Interface mutations in a minibinder against a bacterial DUF2829 domain-containing protein

A histidine on a helix of the target, a bacterial DUF2829 domain-containing protein, offers a ring that can both form hydrogen bonds and pack against nonpolar side chains. The starting design, a 67-residue minibinder, lays its first helix against this ring. All structures and outcomes described here are computed predictions, not laboratory measurements.

Target sequence: MEPQGKVDGCFIQVQQGIGWAIKQLQHGLKVRRRNWNGKGQWLGLQNADGQSMNTLPYVYIVTVDGHRVPWLCSQTDLLSTDWEIATAE

Starting binder sequence: SNSPMSPDEIADGVIRILREQLIAAGQSASELAKMTEEELARILRFEYPGLSEDIIRETAKIILERA

Folding the sequences together gives this model.
Amino acid sequence: MEPQGKVDGCFIQVQQGIGWAIKQLQHGLKVRRRNWNGKGQWLGLQNADGQSMNTLPYVYIVTVDGHRVPWLCSQTDLLSTDWEIATAE
Amino acid sequence: SNSPMSPDEIADGVIRILREQLIAAGQSASELAKMTEEELARILRFEYPGLSEDIIRETAKIILERA
Repeated sequence: MEPQGKVDGCFIQVQQGIGWAIKQLQHGLKVRRRNWNGKGQWLGLQNADGQSMNTLPYVYIVTVDGHRVPWLCSQTDLLSTDWEIATAE
Repeated sequence: SNSPMSPDEIADGVIRILREQLIAAGQSASELAKMTEEELARILRFEYPGLSEDIIRETAKIILERA
């Protein structure tokens, strides 16, 4: 089937860098770095929705104690390739 | 919510991504409903290598239920 073959070709195995992570966030998925193992942190995207004092979208991090704070992307995070979907497992 | 993702939530996000990719390829988003569970599981394994096989299979099933 043409769509299946093209979809498979579009998913060649590439390192999951910041671009991949942002794409997941933009579609409502949550991501974390594998290197954050044991910290219980992940990223989400807050869209501008009129309920917030900010009218622009922003990426937040959920800390190990469950607090949502704006994410400050380090150079290390920006250049990393160990991004993954944040699951309970 | 402030929880990590369940297969249900992963499926919703992946459906949005796959529909976008189909449209970008000049196809109808309805083509997603014509895929098999095995085809979806293969895509999930390649795109999301950190997911367990149990999550992959559950997510693929949910995608088909909602496509």

In the starting complex, binder Arg16, Ile17 and Glu20 gather around that histidine, target His27. In the binder's N-terminal loop, Pro4 rests on target Trp42, and Met5 makes a backbone hydrogen bond with target Ala86. Binder Tyr48 lies against target Trp20, Gln24 and Ile85. Each design is compared with its parent, the best sequence up to that point.

Leu22Ile, in binder helix 1, gives stronger predicted binding and becomes the parent. Neither leucine nor isoleucine holds a steady contact with the target here, so the contacts do not explain the gain.

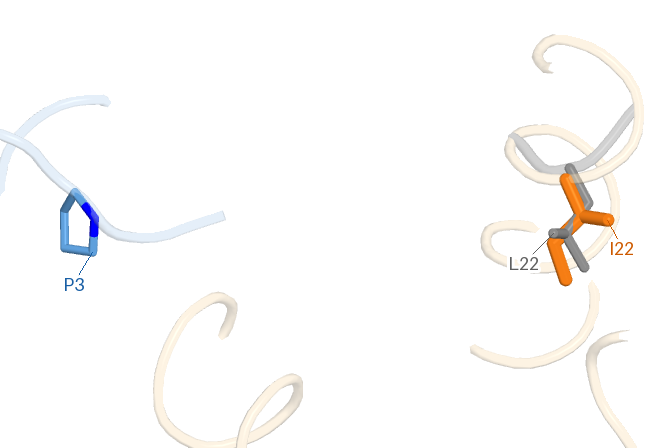
Leu22Ile near target Pro3, with the old side chain in gray, the new one in orange and target residues in blue. Here and below, any dashes link polar atoms that lie close in one sampled model; the text counts only contacts that most of the models share.

Glu9Leu, also in helix 1, is expected to reduce affinity sharply and is dropped. The glutamate only grazes target Leu29, yet the leucine variant cannot be placed reliably on the target. So slight a contact does not account for the loss.

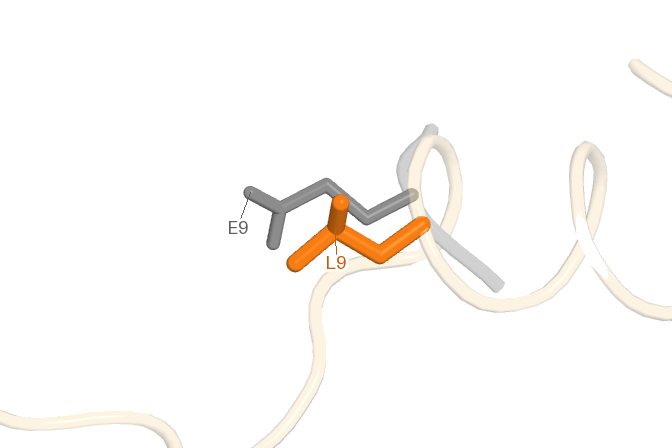
Glu9Leu laid onto the parent's pose, with no target residue close enough to draw.

With Pro4Val/Met5Val/Gly50His, all in binder loops, the modelled interaction gets much weaker. In the parent, Pro4 sits against target Trp42, Thr87 and Ala88, Met5 contacts target Leu29, Lys30 and Ala86, and Gly50 brushes target Glu84. The variant has no dependable bound arrangement, and the loss cannot be assigned to any one mutation.

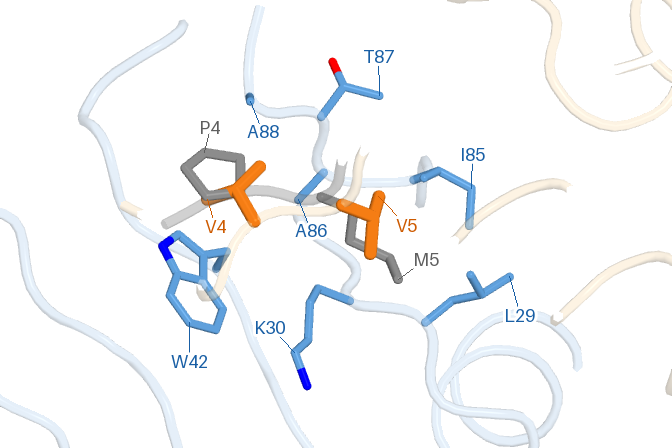
Pro4Val and Met5Val with target Leu29, Lys30, Trp42 and Ile85 through Ala88.

Pro4Glu/Ser52Val/Ile55Val weakens predicted binding, and the parent stays. Binder Glu4 remains against target Trp42 and adds a salt bridge to target Arg32. However, the valine at loop position 52 cannot make serine's hydrogen bond to target Glu89, and Val55 in helix 4 loses contact with target Thr87 and Glu89. These and other lost contacts may outweigh the new charge pair.

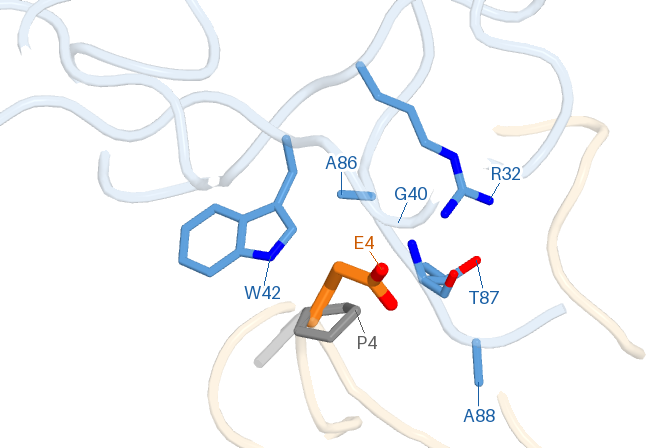
Pro4Glu with target Arg32, Trp42, Ala86 and Thr87.

Arg16Trp/Phe46Trp/Glu47Lys is expected to enhance affinity, and all three mutations pass into the new parent. Trp16 in helix 1 still lies on target His27, though without arginine's hydrogen bond to its backbone. In helix 3, Phe46 has no steady contact in the parent, whereas Trp46 covers target Phe11, Ile12 and Gln13 and makes a backbone hydrogen bond to Gln13. Binder Lys47 bonds to the backbone of target Ile12, replacing a glutamate that only skims target Gln16 and Trp20. The binder shifts, bringing its Leu18 onto target Phe11 while losing hydrogen bonds from its N-terminal loop. Closer engagement of the target's Phe11 loop plausibly explains the gain, but this design does not separate the mutations.

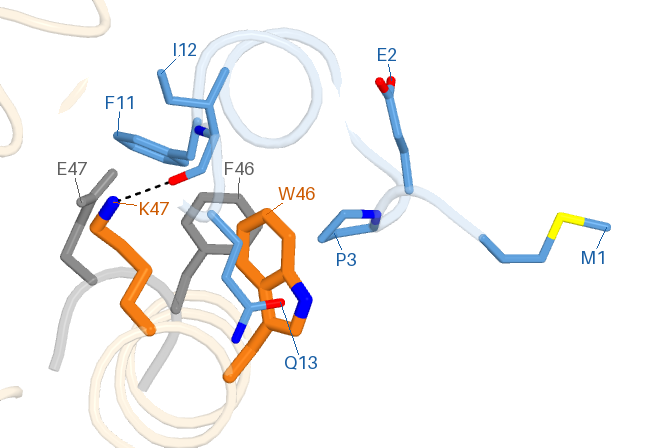
Phe46Trp and Glu47Lys with target Phe11, Ile12, Gln13 and Met1 through Pro3.

Glu58Arg, in helix 4, leaves predicted binding about the same and is not kept. Neither side chain consistently reaches the target, which fits the indifference to a reversed charge.

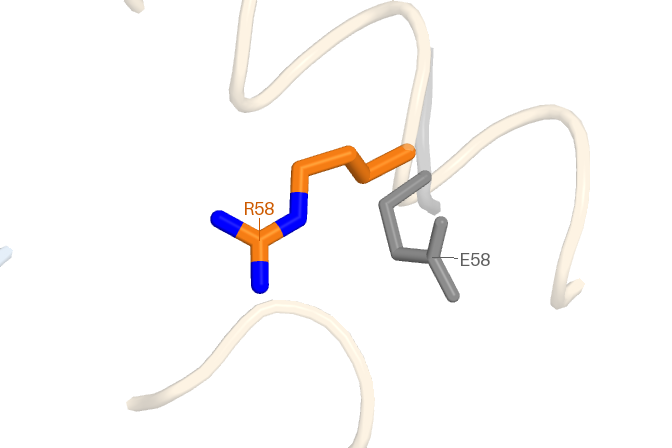
Glu58Arg, with no target residue near enough to show.

Ile17Arg, in helix 1, makes the modelled interaction far weaker. Arginine preserves isoleucine's packing against target His27 and even adds hydrogen bonds to target Gln24 and His27. But the binder moves, so that its Leu18 leaves target Phe11 and its Glu20 loses a salt bridge to target Lys23. A long, charged side chain seems to fit here only at the expense of neighboring contacts.

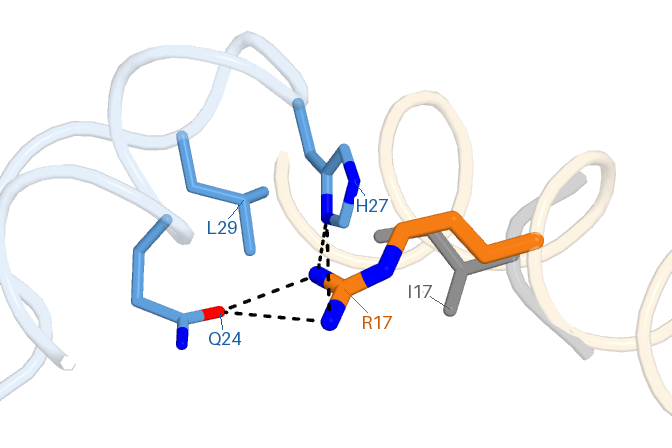
Ile17Arg with target Gln24, His27 and Leu29, the parent binder laid onto the new pose.

For the reversion Trp46Phe, predicted binding is weaker, so tryptophan stays. Phenylalanine still meets target Ile12 and Gln13 but loses target Phe11 and the backbone hydrogen bond to Gln13. Binder Gln21 also loses its bond to the backbone of target Ile12. This single change isolates a contribution from Trp46, probably because its larger ring spans more of the target loop.

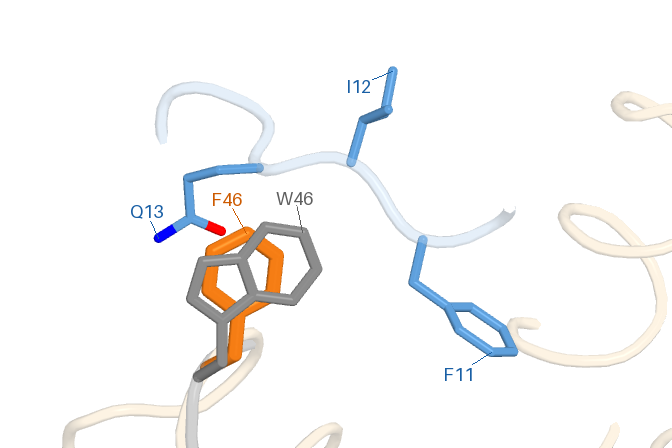
Trp46Phe with target Phe11, Ile12 and Gln13.

Ile55Val, in helix 4, has essentially no effect on expected affinity, and the parent is unchanged. Isoleucine rests on target Thr87, while the shorter valine just grazes target Glu89. The Thr87 contact appears dispensable in this parent.

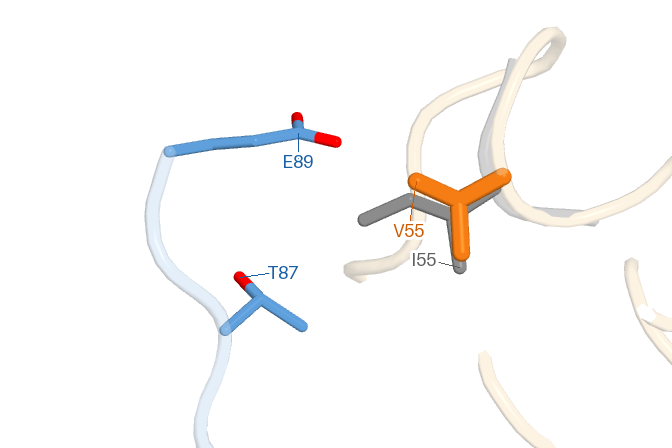
Ile55Val with target Thr87 and Glu89.

Glu31Leu/Arg42Phe/Leu51Tyr greatly reduces predicted affinity. In the parent, Glu31 in helix 2 touches target Val7, Arg42 in helix 3 forms a salt bridge with target Asp8, and loop residue Leu51 lies on target Ile85. The variant finds no reliable placement. Removing the charge pair or crowding target Ile85 could be responsible, but neither is tested alone.

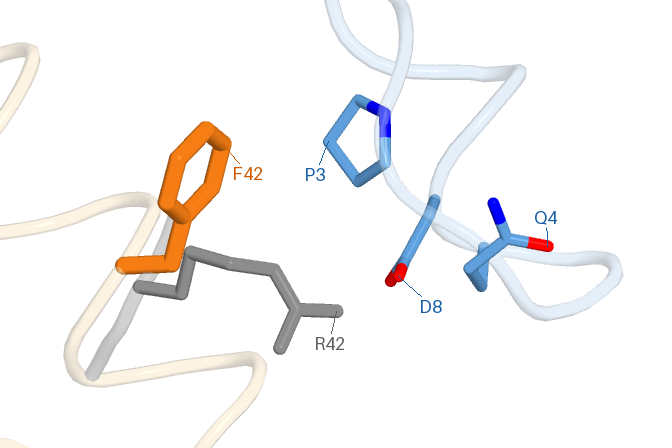
Arg42Phe laid onto the parent's pose, with target Pro3, Gln4 and Asp8.

After Glu31Asp, the modelled interaction is about as strong as before, and glutamate is retained. Both acidic side chains lie against target Val7, so this contact apparently tolerates the loss of a methylene group.

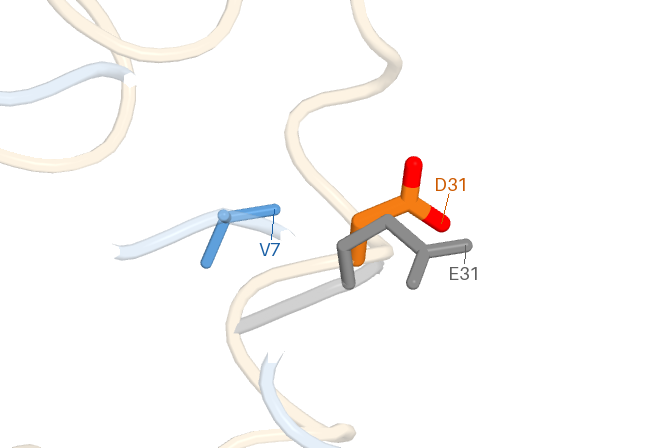
Glu31Asp with target Val7.

Pro4Gln makes no clear difference to predicted binding and is set aside. Glutamine keeps proline's contacts with target Trp42 and Ala86, gives up those with target Lys30 and Thr87, and hydrogen bonds to the backbone of target Lys39. The exchange seems roughly even.

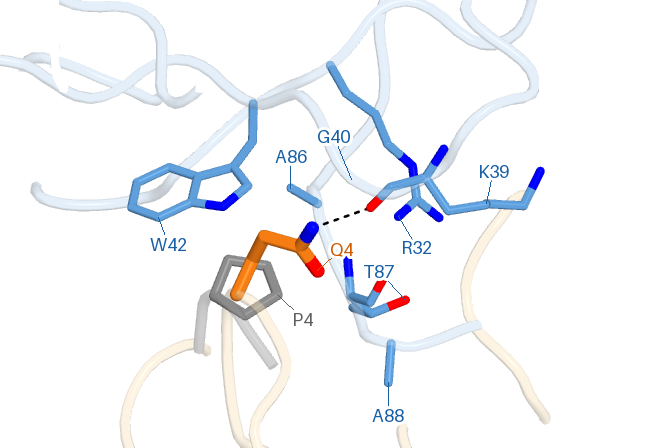
Pro4Gln with target Lys39, Trp42, Ala86 and Thr87.

Pro4Val leaves expected affinity about level, so proline remains. Valine contacts the same target residues as proline: Lys30, Trp42, Ala86 and Thr87. This suggests that the loss with Pro4Val/Met5Val/Gly50His involves the other two mutations, although that design has a different parent.

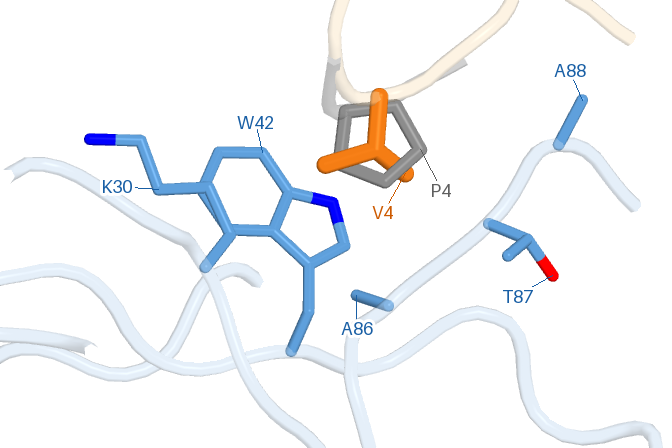
Pro4Val with target Lys30, Trp42 and Ala86 through Ala88.

Gln21Asp/Met35Phe/Lys47Glu is expected to reduce affinity. Binder Gln21 and Lys47 both hydrogen bond to the backbone of target Ile12, and their replacements lie against target Phe11 instead. Binder Asp21 gains a salt bridge to target Lys23 as binder Glu20 loses its own. At loop position 35, phenylalanine touches target Val7 and Phe11 just as methionine does. The lost backbone bonds are a plausible cause, though no mutation is isolated.

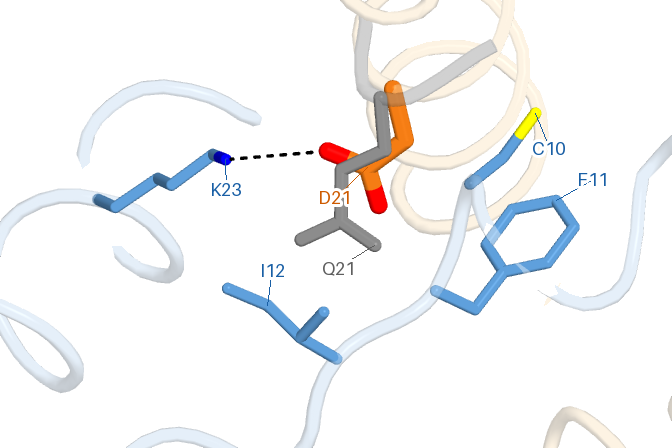
Gln21Asp with target Cys10, Phe11, Ile12 and Lys23.

With Gln21Glu, in helix 1, predicted binding is stronger, and this design becomes the parent. Glutamate keeps the hydrogen bond to the backbone of target Ile12 and adds packing against target Phe11 and Ile12. Elsewhere, binder Met5 regains its backbone bond with target Ala86, and binder Ile10 settles on target Ile85. Glutamate has the reach of glutamine, which may let it keep a bond that the shorter aspartate misses.

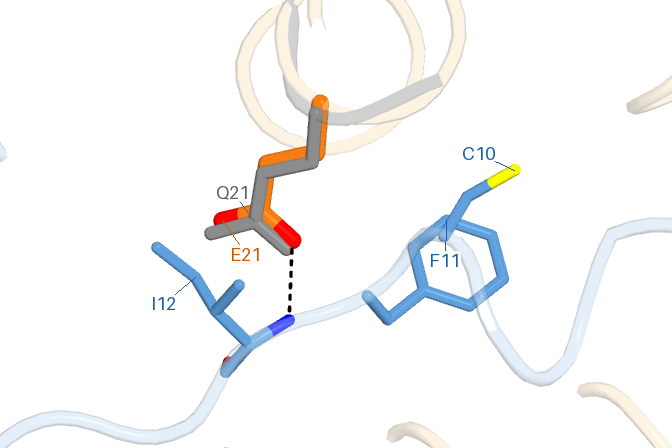
Gln21Glu with target Cys10, Phe11 and Ile12.

Asn2Gln/Ser3Tyr/Glu21Phe weakens the modelled interaction severely. In the N-terminal loop, Gln2 lacks asparagine's hydrogen bond to the backbone of target Gly66. Binder Tyr3, replacing a serine that skims target Trp42, bonds to target Arg32 and lies on target Thr87 and Ala88. The binder shifts, its Phe21 holds no steady contact, and its Leu18 leaves target Phe11. The new tyrosine contacts apparently cannot make up for these losses.

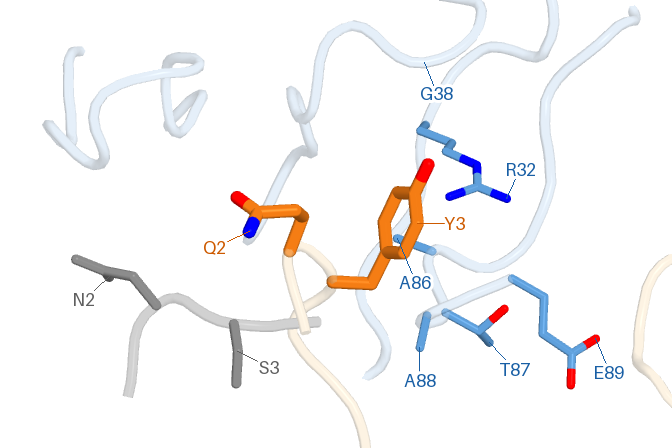
Asn2Gln and Ser3Tyr with target Arg32, Gly38 and Ala86 through Glu89, the parent binder laid onto the new pose.

For Val14Ile/Ile17Ala/Glu20Leu, all in helix 1, predicted binding is much weaker. Binder Ile14 only brushes target Leu29, where valine packs, while binder Ala17 still touches target His27. Leucine at position 20 can form neither glutamate's salt bridge to target Lys23 nor its hydrogen bond to His27. That polar loss is a likely contributor, although the mutations are not separated.

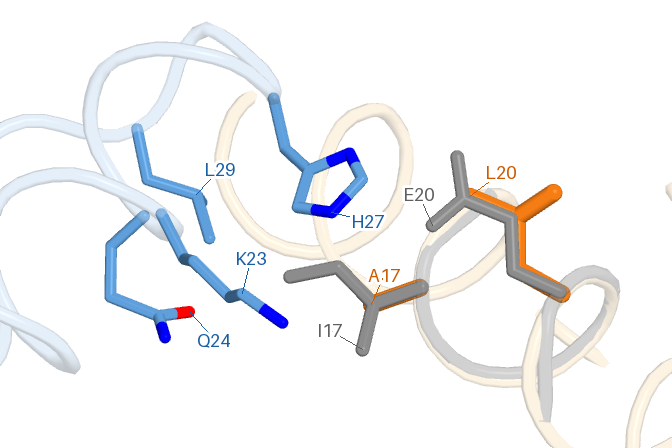
Ile17Ala and Glu20Leu with target Lys23, Gln24, His27 and Leu29.

Val14Leu/Glu21Arg/Glu31Val brings a large drop in expected affinity. Binder Leu14 and Val31 retain only marginal contact with target Leu29 and Val7, respectively. Binder Arg21 stays on target Phe11 but bonds to the target backbone at Cys10 instead of Ile12. Both designs that enlarge Val14 loosen its contact, hinting that valine fits better, but each carries other mutations.

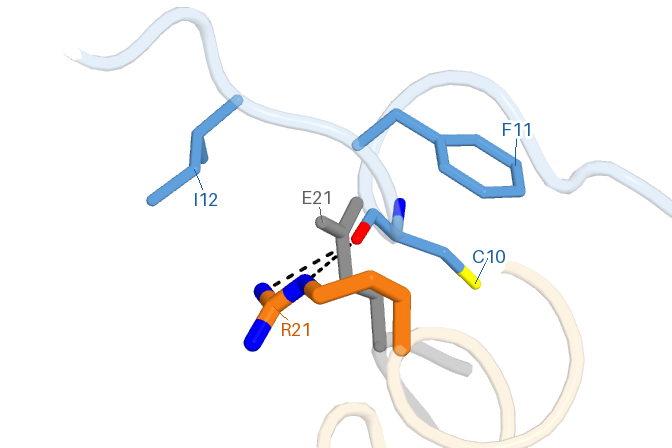
Glu21Arg with target Cys10, Phe11 and Ile12.

Leu18Arg, in helix 1, makes predicted binding far weaker. Leucine lies against target Phe11, and with arginine no trustworthy complex emerges. The likely reason is the cost of placing a charge in a hydrophobic contact.

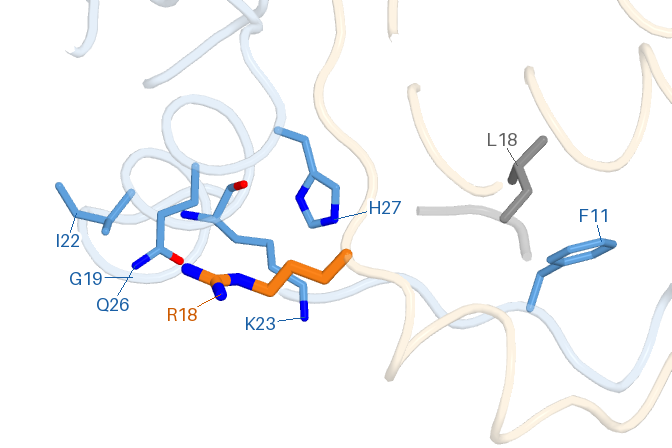
Leu18Arg laid onto the parent's pose, with target Phe11, Ile22, Lys23 and His27.

The best design overall is Arg16Trp/Gln21Glu/Leu22Ile/Phe46Trp/Glu47Lys. Its predicted binding is far stronger than that of the starting design, and its interface is modelled with confidence.

Final binder sequence: SNSPMSPDEIADGVIWILREEIIAAGQSASELAKMTEEELARILRWKYPGLSEDIIRETAKIILERA

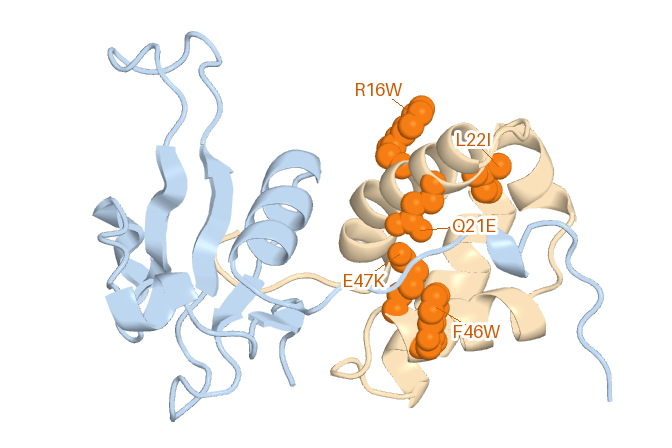
The final complex, with the target in pale blue, the binder in pale orange and side chains that differ from the start as orange spheres.

The predictions favor a binder that surrounds target Phe11 with nonpolar side chains, here Leu18, Ile22, Met35, Ile43 and Trp46. Single mutations support leucine over arginine at 18, isoleucine over leucine at 22 and tryptophan over phenylalanine at 46. Beside this cluster, the favored design reaches the backbone of target Ile12 with long polar side chains, Glu21 and Lys47, of which only Glu21 is tested alone. At target His27, it pairs nonpolar Ile17 with acidic Glu20, which also bridges to target Lys23. Binder Met5, Val14 and Tyr48 extend the interface over target Leu29, Ala86, Trp20 and Ile85, though their separate contributions are unknown, as is that of binder Trp16.

Binder positions 4, 31, 55 and 58 tolerate the single substitutions tried. The predictions disfavor arginine at 17 or 18, leucine at 9, and combinations that give up the bonds to target Ile12 or His27. A new hydrogen bond or salt bridge is not expected to enhance affinity when it displaces these central contacts.